Student: I'd like to learn which surface of the target this nanobody covers, and what makes a binder better there. The target is a CDI immunity protein domain-containing protein from Gammaproteobacteria.
Target sequence: MNERLFEDIDCKNDPLWIAKEFFNSINGPLFIRSITYLVNGIGYGDEYFSCDFPDELDEDEEYFDGVKFRYHDDELVMSKNNFREYIVKACEKFKDLNPDRVREIDKILSDL
Starting binder sequence: QVQLQESGGGLVQPGGSLTLSCAASGYIRFIRYMGWFRQAPGKENEGVAAIRRSRGRTTYADSVKGRFTISRDNAKDTVYLRMNSLKPEDTAIYYCASLSGPSLDAEDVLYWGQGTQVTVSS

Predicted complex (target, then binder):
């Protein structure tokens, strides 16, 4: 069982808990691909979690300013600054857990 | 659990047209992307087209751009692949897929359909 990227999530008191759960949900074999989508502003997700960007909205979709995370039925719009901070945090933890993938992650983060 | 059912395959002459359909059922509310992959005899599986479920972007393989059109009818939970100007090299089993991202990469596939045969031959 792999350790989580963000531990001890407090869904009652942490306003960013939805984003932390999103990053924990992509912690796996496809993490590198998922992060590559996100640093390029490309939305990613499935029936349980997603991350979306305003540039992908259709004309009839409600606008949001920032980065929108979904975890099950809960949504969070995170500022671009907080998004940058947390994607770096997730990647740094992923490198700690996967030292053989450090070069790949550093290359992706250089595009951030 | 998601189930995908393809239909509309068949035999067609070069230059002809077909439209494939894929109906999604089960736990489909949060599917973000649907698309089509194909596998020709003796060849690797390849992505053909994908569409974002909310009237979003489409993605096409270079080999089908201008000839194939992917579309969706969300009221019916169905995606379509309209194939025009068919060539013998389009002969393949076509698989519907739901995907986590817009790439035409099989690693993004969450659920596969059963496949429907398209044969382009005189």
């Amino acid at each position: 069982m792999n350790e989580r990227l963000f531990e001890d999530i407090d869904c009652k008191n942490d306003p960013l808990w939805i984003a932390k759960e999103f990053f924990n949900s992509i912690n796996g074999p496809l993490f590198i691909r998922s992060i590559t989508y996100l640093v390029n502003g490309i939305g990613y997700g499935d029936e349980y979690f997603s991350c979306d960007f305003p540039d992908e909205l259709d004309e009839d979709e409600e606008y949001f300013d920032g980065v929108k995370f979904r975890y099950h039925d809960d949504e969070l719009v995170m500022s671009k600054n907080n998004f940058r901070e947390y994607i770096v945090k997730a990647c740094e933890k992923f490198k700690d857990l996967n030292p053989d993938r450090v070069r790949e992650i550093d290359k992706i983060l250089s595009d951030l | 659990q998601v189930q995908l059912q393809e239909s509309g395959g068949g035999l067609v002459q070069p230059g002809g047209s077909l439209t494939l359909s894929c109906a999604a059922s089960g736990y489909i509310r949060f599917i973000r992307y649907m698309g089509w992959f194909r596998q020709a005899p003796g060849k690797e599986n390849e992505g053909v087209a994908a569409i974002r479920r909310s009237r979003g972007r489409t993605t096409y393989a270079d080999s089908v751009k201008g000839r194939f059109t992917i579309s969706r009818d969300n009221a019916k939970d169905t995606v379509y692949l309209r194939m025009n100007s068919l060539k013998p090299e389009d002969t393949a089993i076509y698989y519907c897929a739901s995907l986590s991202g817009p790439s035409l990469d099989a690693e993004d596939v969450l659920y596969w359909g059963q496949g429907t045969q398209v044969t382009v031959s005189s």

Tutor: The surface is largely acidic. The target's Asp46, Glu47, Asp52, Asp55, Glu56, Asp58 and Glu61 supply negative charge, while its Arg33 and Arg70 are positive. Among them lies a greasier patch: Tyr37, Leu38, Ile42 and Tyr44. Numbering simply runs along each chain, not by an antibody scheme.

In the starting model, the binder's Arg32 (CDR1) and Arg52 (CDR2) pair with the target's Asp52. In CDR3, the binder's Asp105, Glu107 and Asp108 pair with the target's Arg33, while Ser100 and Pro102 rest on the greasy patch. Everything here, structures and binding changes alike, is computed by a model judging predicted interfaces; nothing has been measured.

Student: Step 1 is G101F, in the middle of CDR3. Does it turn the starting design into a better or a worse binder?

Tutor: A better binder, by a large predicted margin, so G101F is carried forward. Gly101 has only slight contact with the target's Tyr37 and Tyr44. Phe101 lies against both, plus Ser34 and Gly43. The likely reason is that a large aromatic ring fills space glycine leaves empty. Elsewhere, the binder's Tyr33 gains hydrogen bonds to the target's Glu56 and the backbone of Gly43, though Asp108 loses one to Tyr37.

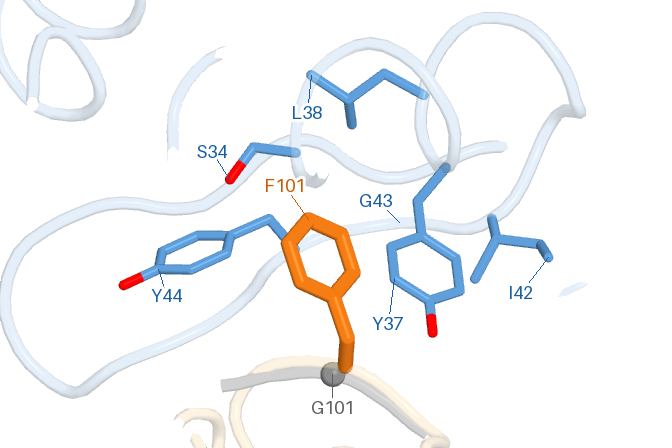
G101F in close-up, with the old residue gray, the new side chain orange and the target's Ser34, Tyr37, Leu38, Ile42, Gly43 and Tyr44 blue. Dashes in these pictures mark polar contacts in a single prediction; the text follows the consensus of the predictions, so the two can differ.

Student: Step 2 is S100A, next door in CDR3. Does it strengthen how the binder holds onto the target?

Tutor: No, binding is predicted to get weaker, and the best design so far stays. Ser100 rests on the target's Tyr44 and shares a backbone-to-backbone hydrogen bond with Gly45. Ala100 keeps the first contact but loses the second. The binder's Arg52 also loses its salt bridge with Glu56. Those two losses may account for the drop.

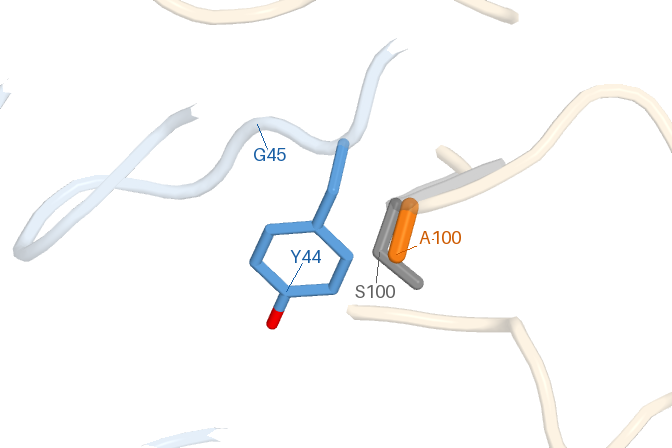
S100A in close-up, beside the target's Tyr44 and Gly45.

Student: Step 3 combines three CDR3 mutations: L99H, D108Q and L110Y. Does the variant bind better or worse than the best design so far?

Tutor: Worse; predicted binding drops a long way, and the variant is dropped. Before the change, Leu99 just grazes the target's Gly45, Asp108 pairs with Arg33, and Leu110 lies against Asp46. The model gives no reliable placement for the variant, so its new contacts can't be read. Losing the negative charge opposite Arg33 may hurt, but the three mutations can't be separated.

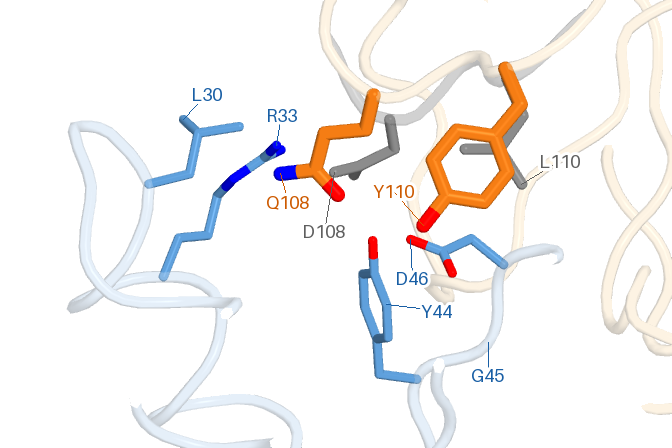
L110Y and D108Q laid onto the earlier design's pose, near the target's Leu30, Arg33, Tyr44, Gly45 and Asp46.

Student: Step 4 takes one mutation from each loop: F30L in CDR1, R52L in CDR2 and S100Y in CDR3. A better or a worse binder?

Tutor: A much worse one, by prediction, so nothing is kept. Phe30 had covered the target's Asp46 and Glu47, Arg52 had paired with Glu56, and Ser100 had held Tyr44 and Gly45. Again the variant can't be placed with confidence. Removing Arg52's charge beside an acidic residue is a plausible cost, but the share of each mutation is unknown.

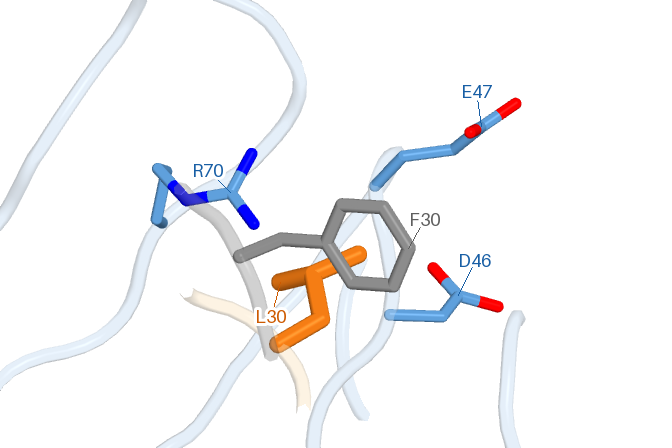
F30L in close-up, near the target's Asp46, Glu47 and Arg70.

Student: Step 5 is R52K alone, in CDR2. It keeps the positive charge. Does it strengthen the hold on the target?

Tutor: No, binding is expected to become far weaker, and Arg52 stays. Oddly, Lys52 keeps both the salt bridge and the packing against the target's Glu56. The only listed loss is the binder's Tyr111 coming away from Glu47. These contacts don't explain so large a drop.

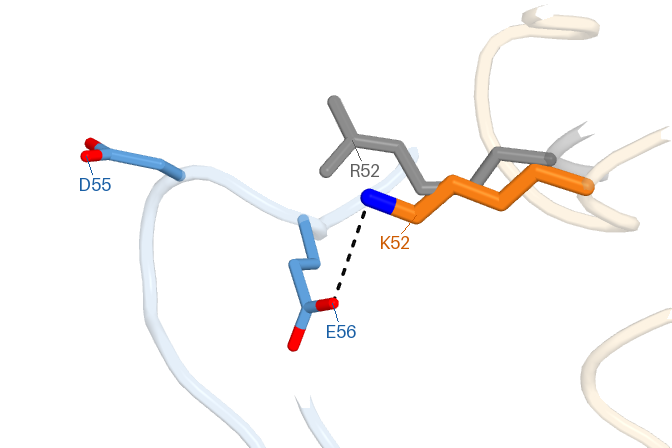
R52K in close-up, beside the target's Asp55 and Glu56.

Student: Step 6 is R52L, at the same position but without the charge. Better or worse than the best design so far?

Tutor: Worse; predicted binding drops, though less severely than with lysine. The best design so far is unchanged. Leu52 still touches the target's Glu56 but cannot form a salt bridge. The binder's Arg57 picks up a salt bridge with Glu56, while Arg55 loses its contacts with Asp55. Lost charge pairing may contribute, but lysine kept its pairing and fared worse, so charge isn't the whole story.

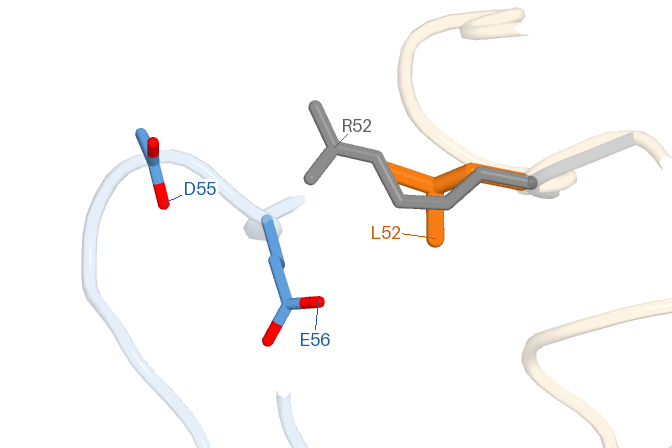
R52L in close-up, beside the target's Asp55 and Glu56.

Student: Step 7 joins R52Y in CDR2 with S100L and Y111H in CDR3. Does that make a better or a worse binder?

Tutor: A far worse one, according to the model, so it is set aside. Tyr52 and His111 have no lasting contact with the target, where Arg52 had held Glu56 and Tyr111 had held Glu47. Leu100 still rests on Tyr44 but lacks the backbone bond to Gly45. Phe101 also loses its contact with Gly43. The lost contacts fit the result, without showing which mutation matters most.

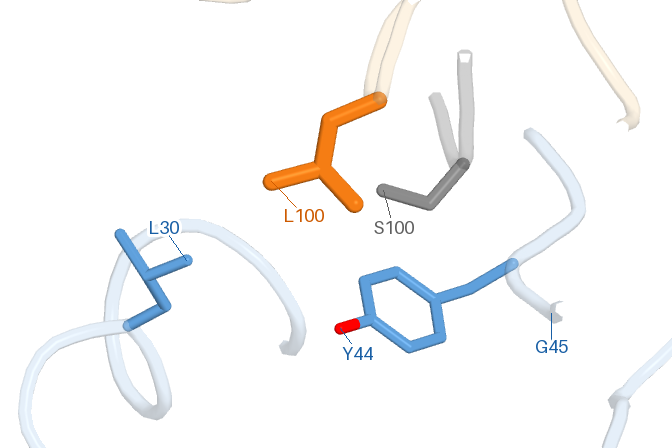
S100L in close-up, near the target's Leu30, Tyr44 and Gly45.

Student: Step 8 is S100R, putting a long, charged side chain in CDR3. Does it strengthen binding?

Tutor: No, the prediction is weaker binding, and Ser100 stays. Arg100 touches the target's Leu30 as well as Tyr44, but the backbone hydrogen bond with Gly45 is gone. The binder's Tyr111 also loses its packing on Glu47. The extra reach apparently doesn't repay those losses.

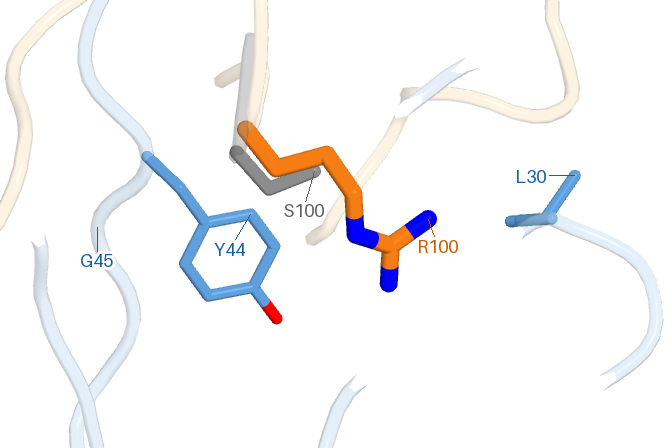
S100R in close-up, near the target's Leu30, Tyr44 and Gly45.

Student: Step 9 is R29D, in CDR1, which reverses a charge. Suppose I'm deciding whether to order it: better or worse than the best design so far?

Tutor: Better; binding is predicted to improve, and R29D is carried forward. Yet neither Arg29 nor Asp29 has a lasting contact with the target. The one listed gain is elsewhere, a hydrogen bond from the backbone of the binder's Arg55 to Asp58. The contacts don't show how position 29 would cause this.

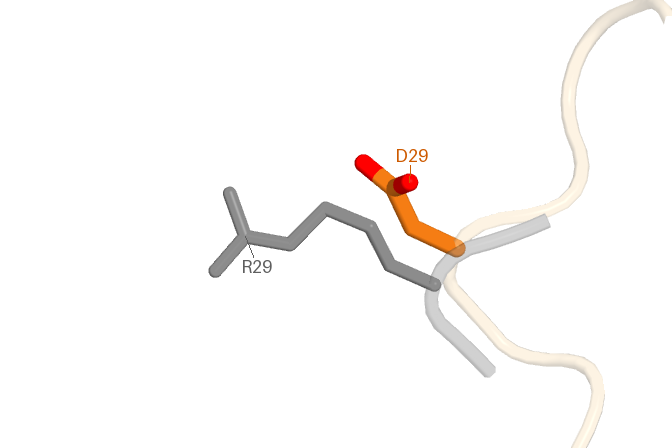
R29D in close-up, with no target residue close enough to be drawn.

Student: Step 10 has R57V in CDR2, with D108Q and Y111F in CDR3. A better or a worse binder?

Tutor: A better one, by prediction, and all three mutations are carried forward. Arg57 had no lasting contact, whereas Val57 sits against the target's Ile42, a sensible match of greasy side chains. The other two give something up: Gln108 loses the salt bridge with Arg33, and Phe111 loses the hydrogen bond to Glu47. Elsewhere, the binder's Arg72 gains a salt bridge with Asp58. The gain belongs to the trio, not to any one member.

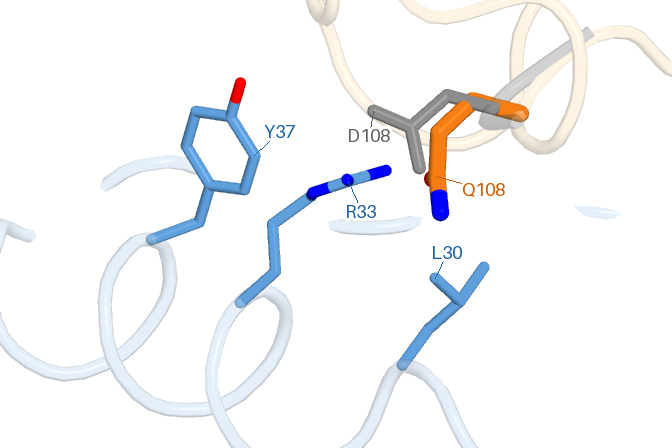
D108Q in close-up, near the target's Leu30, Arg33 and Tyr37.

Student: Step 11 is R32N, in CDR1. Does it strengthen the binder's hold?

Tutor: No, binding is predicted to become much weaker, and Arg32 stays. Arg32 forms a salt bridge with the target's Asp52 and a hydrogen bond to Ser50, despite sitting near the like-charged Arg70. Asparagine is shorter and uncharged, so losing the pairing with Asp52 is a likely cause. The variant's own pose is too uncertain to read.

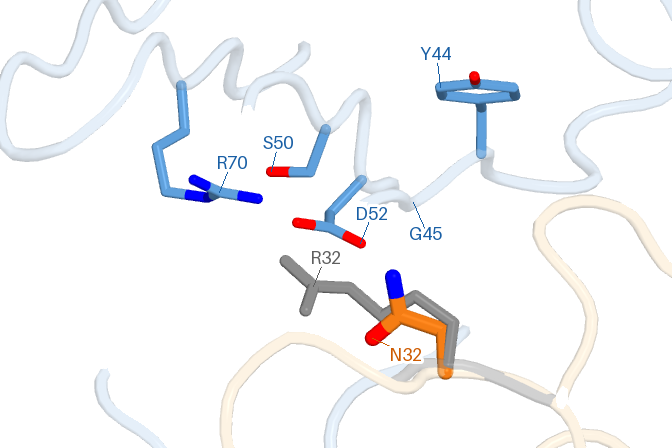
R32N laid onto the earlier design's pose, near the target's Tyr44, Gly45, Ser50, Asp52 and Arg70.

Student: Step 12 is S100M, back in CDR3. Better or worse than the best design so far?

Tutor: Worse; predicted binding falls sharply, and the serine is retained. Ser100 was holding the target's Tyr44 and Gly45. With methionine the model finds no dependable pose. A bulkier, greasier side chain may not suit this spot, but no contacts are available to confirm that.

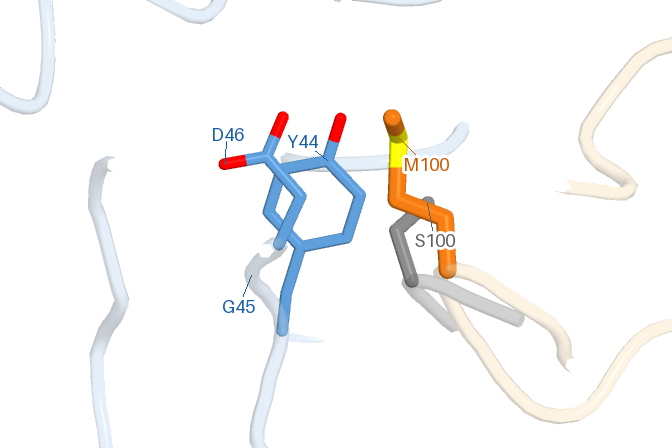
S100M in close-up, near the target's Tyr44, Gly45 and Asp46.

Student: Step 13 is R32V, a greasy residue at the CDR1 position we saw in step 11. Does it make a better or a worse binder?

Tutor: A far worse one, the model predicts, so Arg32 remains. Valine, like asparagine, cannot replace the positive charge facing the target's Asp52. That shared loss is the likeliest reason, though this variant's pose is also unreliable.

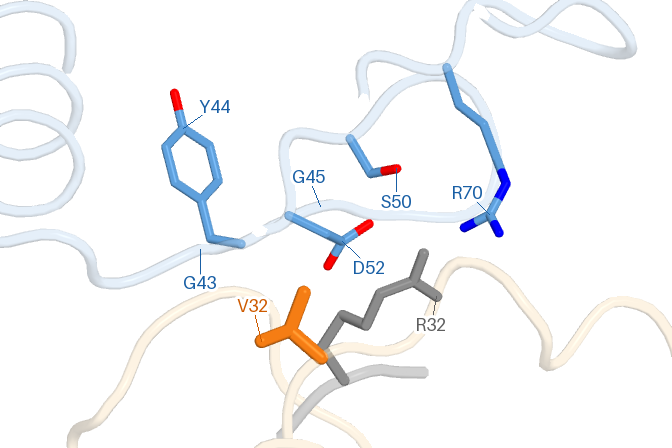
R32V in close-up, near the target's Gly43, Tyr44, Gly45, Ser50, Asp52 and Arg70.

Student: Step 14 combines F30L and Y33Q in CDR1 with V57G in CDR2. Does it strengthen binding?

Tutor: No, much weaker binding is predicted, and none of the three is kept. Leu30 holds the target's Glu47 but no longer Asp46. Gln33 only brushes Gly43, losing Tyr33's hydrogen bonds to Glu56 and the Gly43 backbone. Gly57 has no lasting contact where Val57 met Ile42. Smaller or less aromatic side chains plausibly cover less here, but the blame can't be divided.

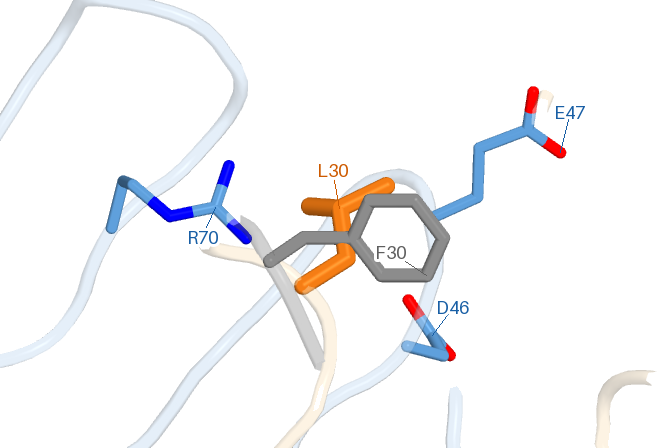
F30L in close-up, near the target's Asp46, Glu47 and Arg70.

Student: Step 15 has R52F in CDR2, with S100Y and E107D in CDR3. Better or worse than the best design so far?

Tutor: Worse; binding is predicted to drop heavily, and the variant is rejected. Phe52 still packs against the target's Glu56 but loses the salt bridges with Asp52 and Glu56. Tyr100 keeps Tyr44 but not the backbone bond to Gly45. Asp107 trades contact with Leu30 for a salt bridge with Arg33. The lost charge pairing at 52 may matter, but this is a joint result.

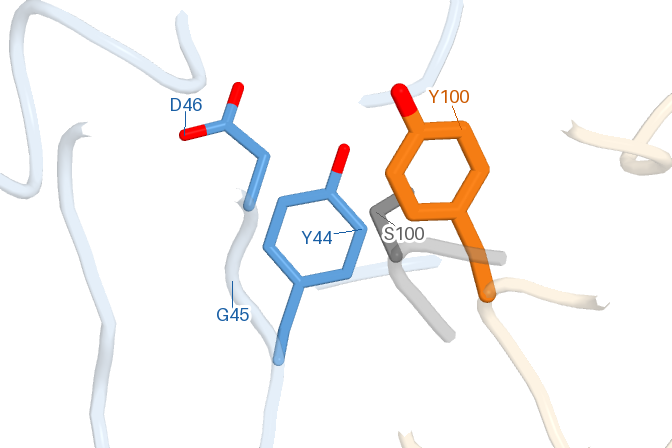
S100Y in close-up, near the target's Tyr44, Gly45 and Asp46.

Student: Step 16 is F101W, swapping one aromatic for another in CDR3. A better or a worse binder?

Tutor: Neither; it is predicted to stay comparable, so Phe101 remains. Trp101 touches the same target residues: Ser34, Tyr37, Leu38, Gly43 and Tyr44. Both are large and aromatic, which probably explains the near tie. Small gains and losses elsewhere seem to balance.

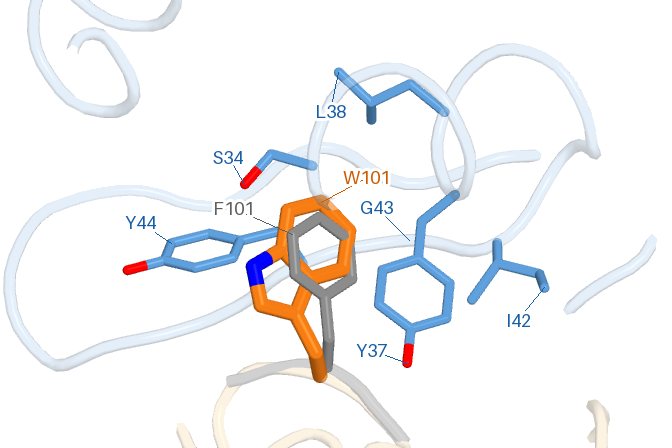
F101W in close-up, near the target's Ser34, Tyr37, Leu38, Ile42, Gly43 and Tyr44.

Student: Step 17 is S100R again, now on the improved background. Does it strengthen binding this time?

Tutor: No, binding is again predicted to weaken, and Ser100 stays. Here Arg100 keeps both Tyr44 and the backbone bond to Gly45, so that bond alone can't explain the preference for serine. The losses are elsewhere: the binder's Arg55 loses its bond with Glu56, Arg72 its salt bridge with Asp58, and Asp105 its packing on Arg33.

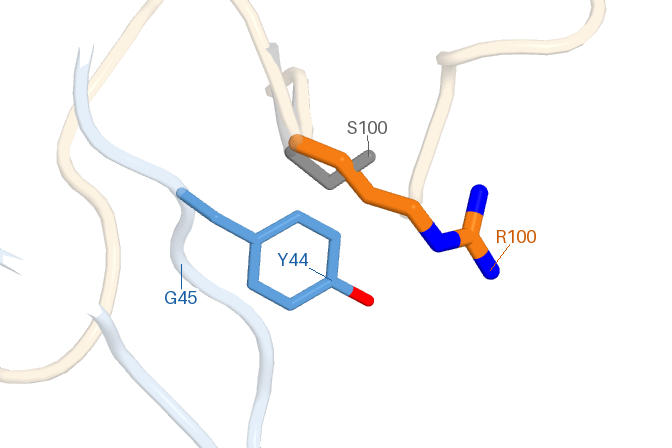
S100R in close-up on the later background, beside the target's Tyr44 and Gly45.

Student: So which design ends up as the overall best?

Tutor: The one from step 10, carrying R29D, R57V, G101F, D108Q and Y111F. It is predicted to bind far better than the starting design.
Final binder sequence: QVQLQESGGGLVQPGGSLTLSCAASGYIDFIRYMGWFRQAPGKENEGVAAIRRSRGVTTYADSVKGRFTISRDNAKDTVYLRMNSLKPEDTAIYYCASLSFPSLDAEQVLFWGQGTQVTVSS

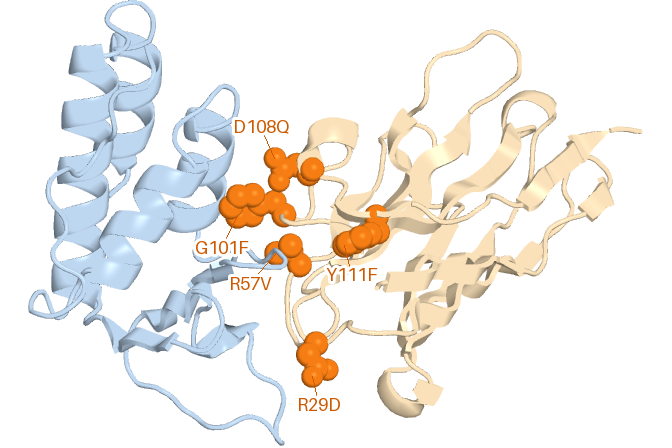
The whole final complex, with the target pale blue, the binder pale orange and the side chains that differ from the start shown as orange spheres.

Student: What, then, does this target want from a binder?

Tutor: The predictions favor a large aromatic at 101, set against the target's Tyr37 and Tyr44; phenylalanine and tryptophan score alike there. They favor arginine at 32, facing Asp52, since both uncharged replacements fail badly. Arginine is also preferred at 52, near Asp52 and Glu56. Even lysine does poorly there, so a positive charge alone is not enough.

At 100, keep serine: alanine, methionine and arginine each do worse alone, and leucine and tyrosine appear only in failing combinations. Valine at 57, against Ile42, looks promising but arrived with two other mutations. Phe30 and Tyr33 seem worth keeping, though they were changed only in groups. D108Q sits in one failing trio and one improving trio, so its own effect is open.

Avoid stripping positive charge from 32 and 52, or disturbing Ser100. Remember that R29D helps in the model without a visible contact, and that whether any of these designs really binds is unknown.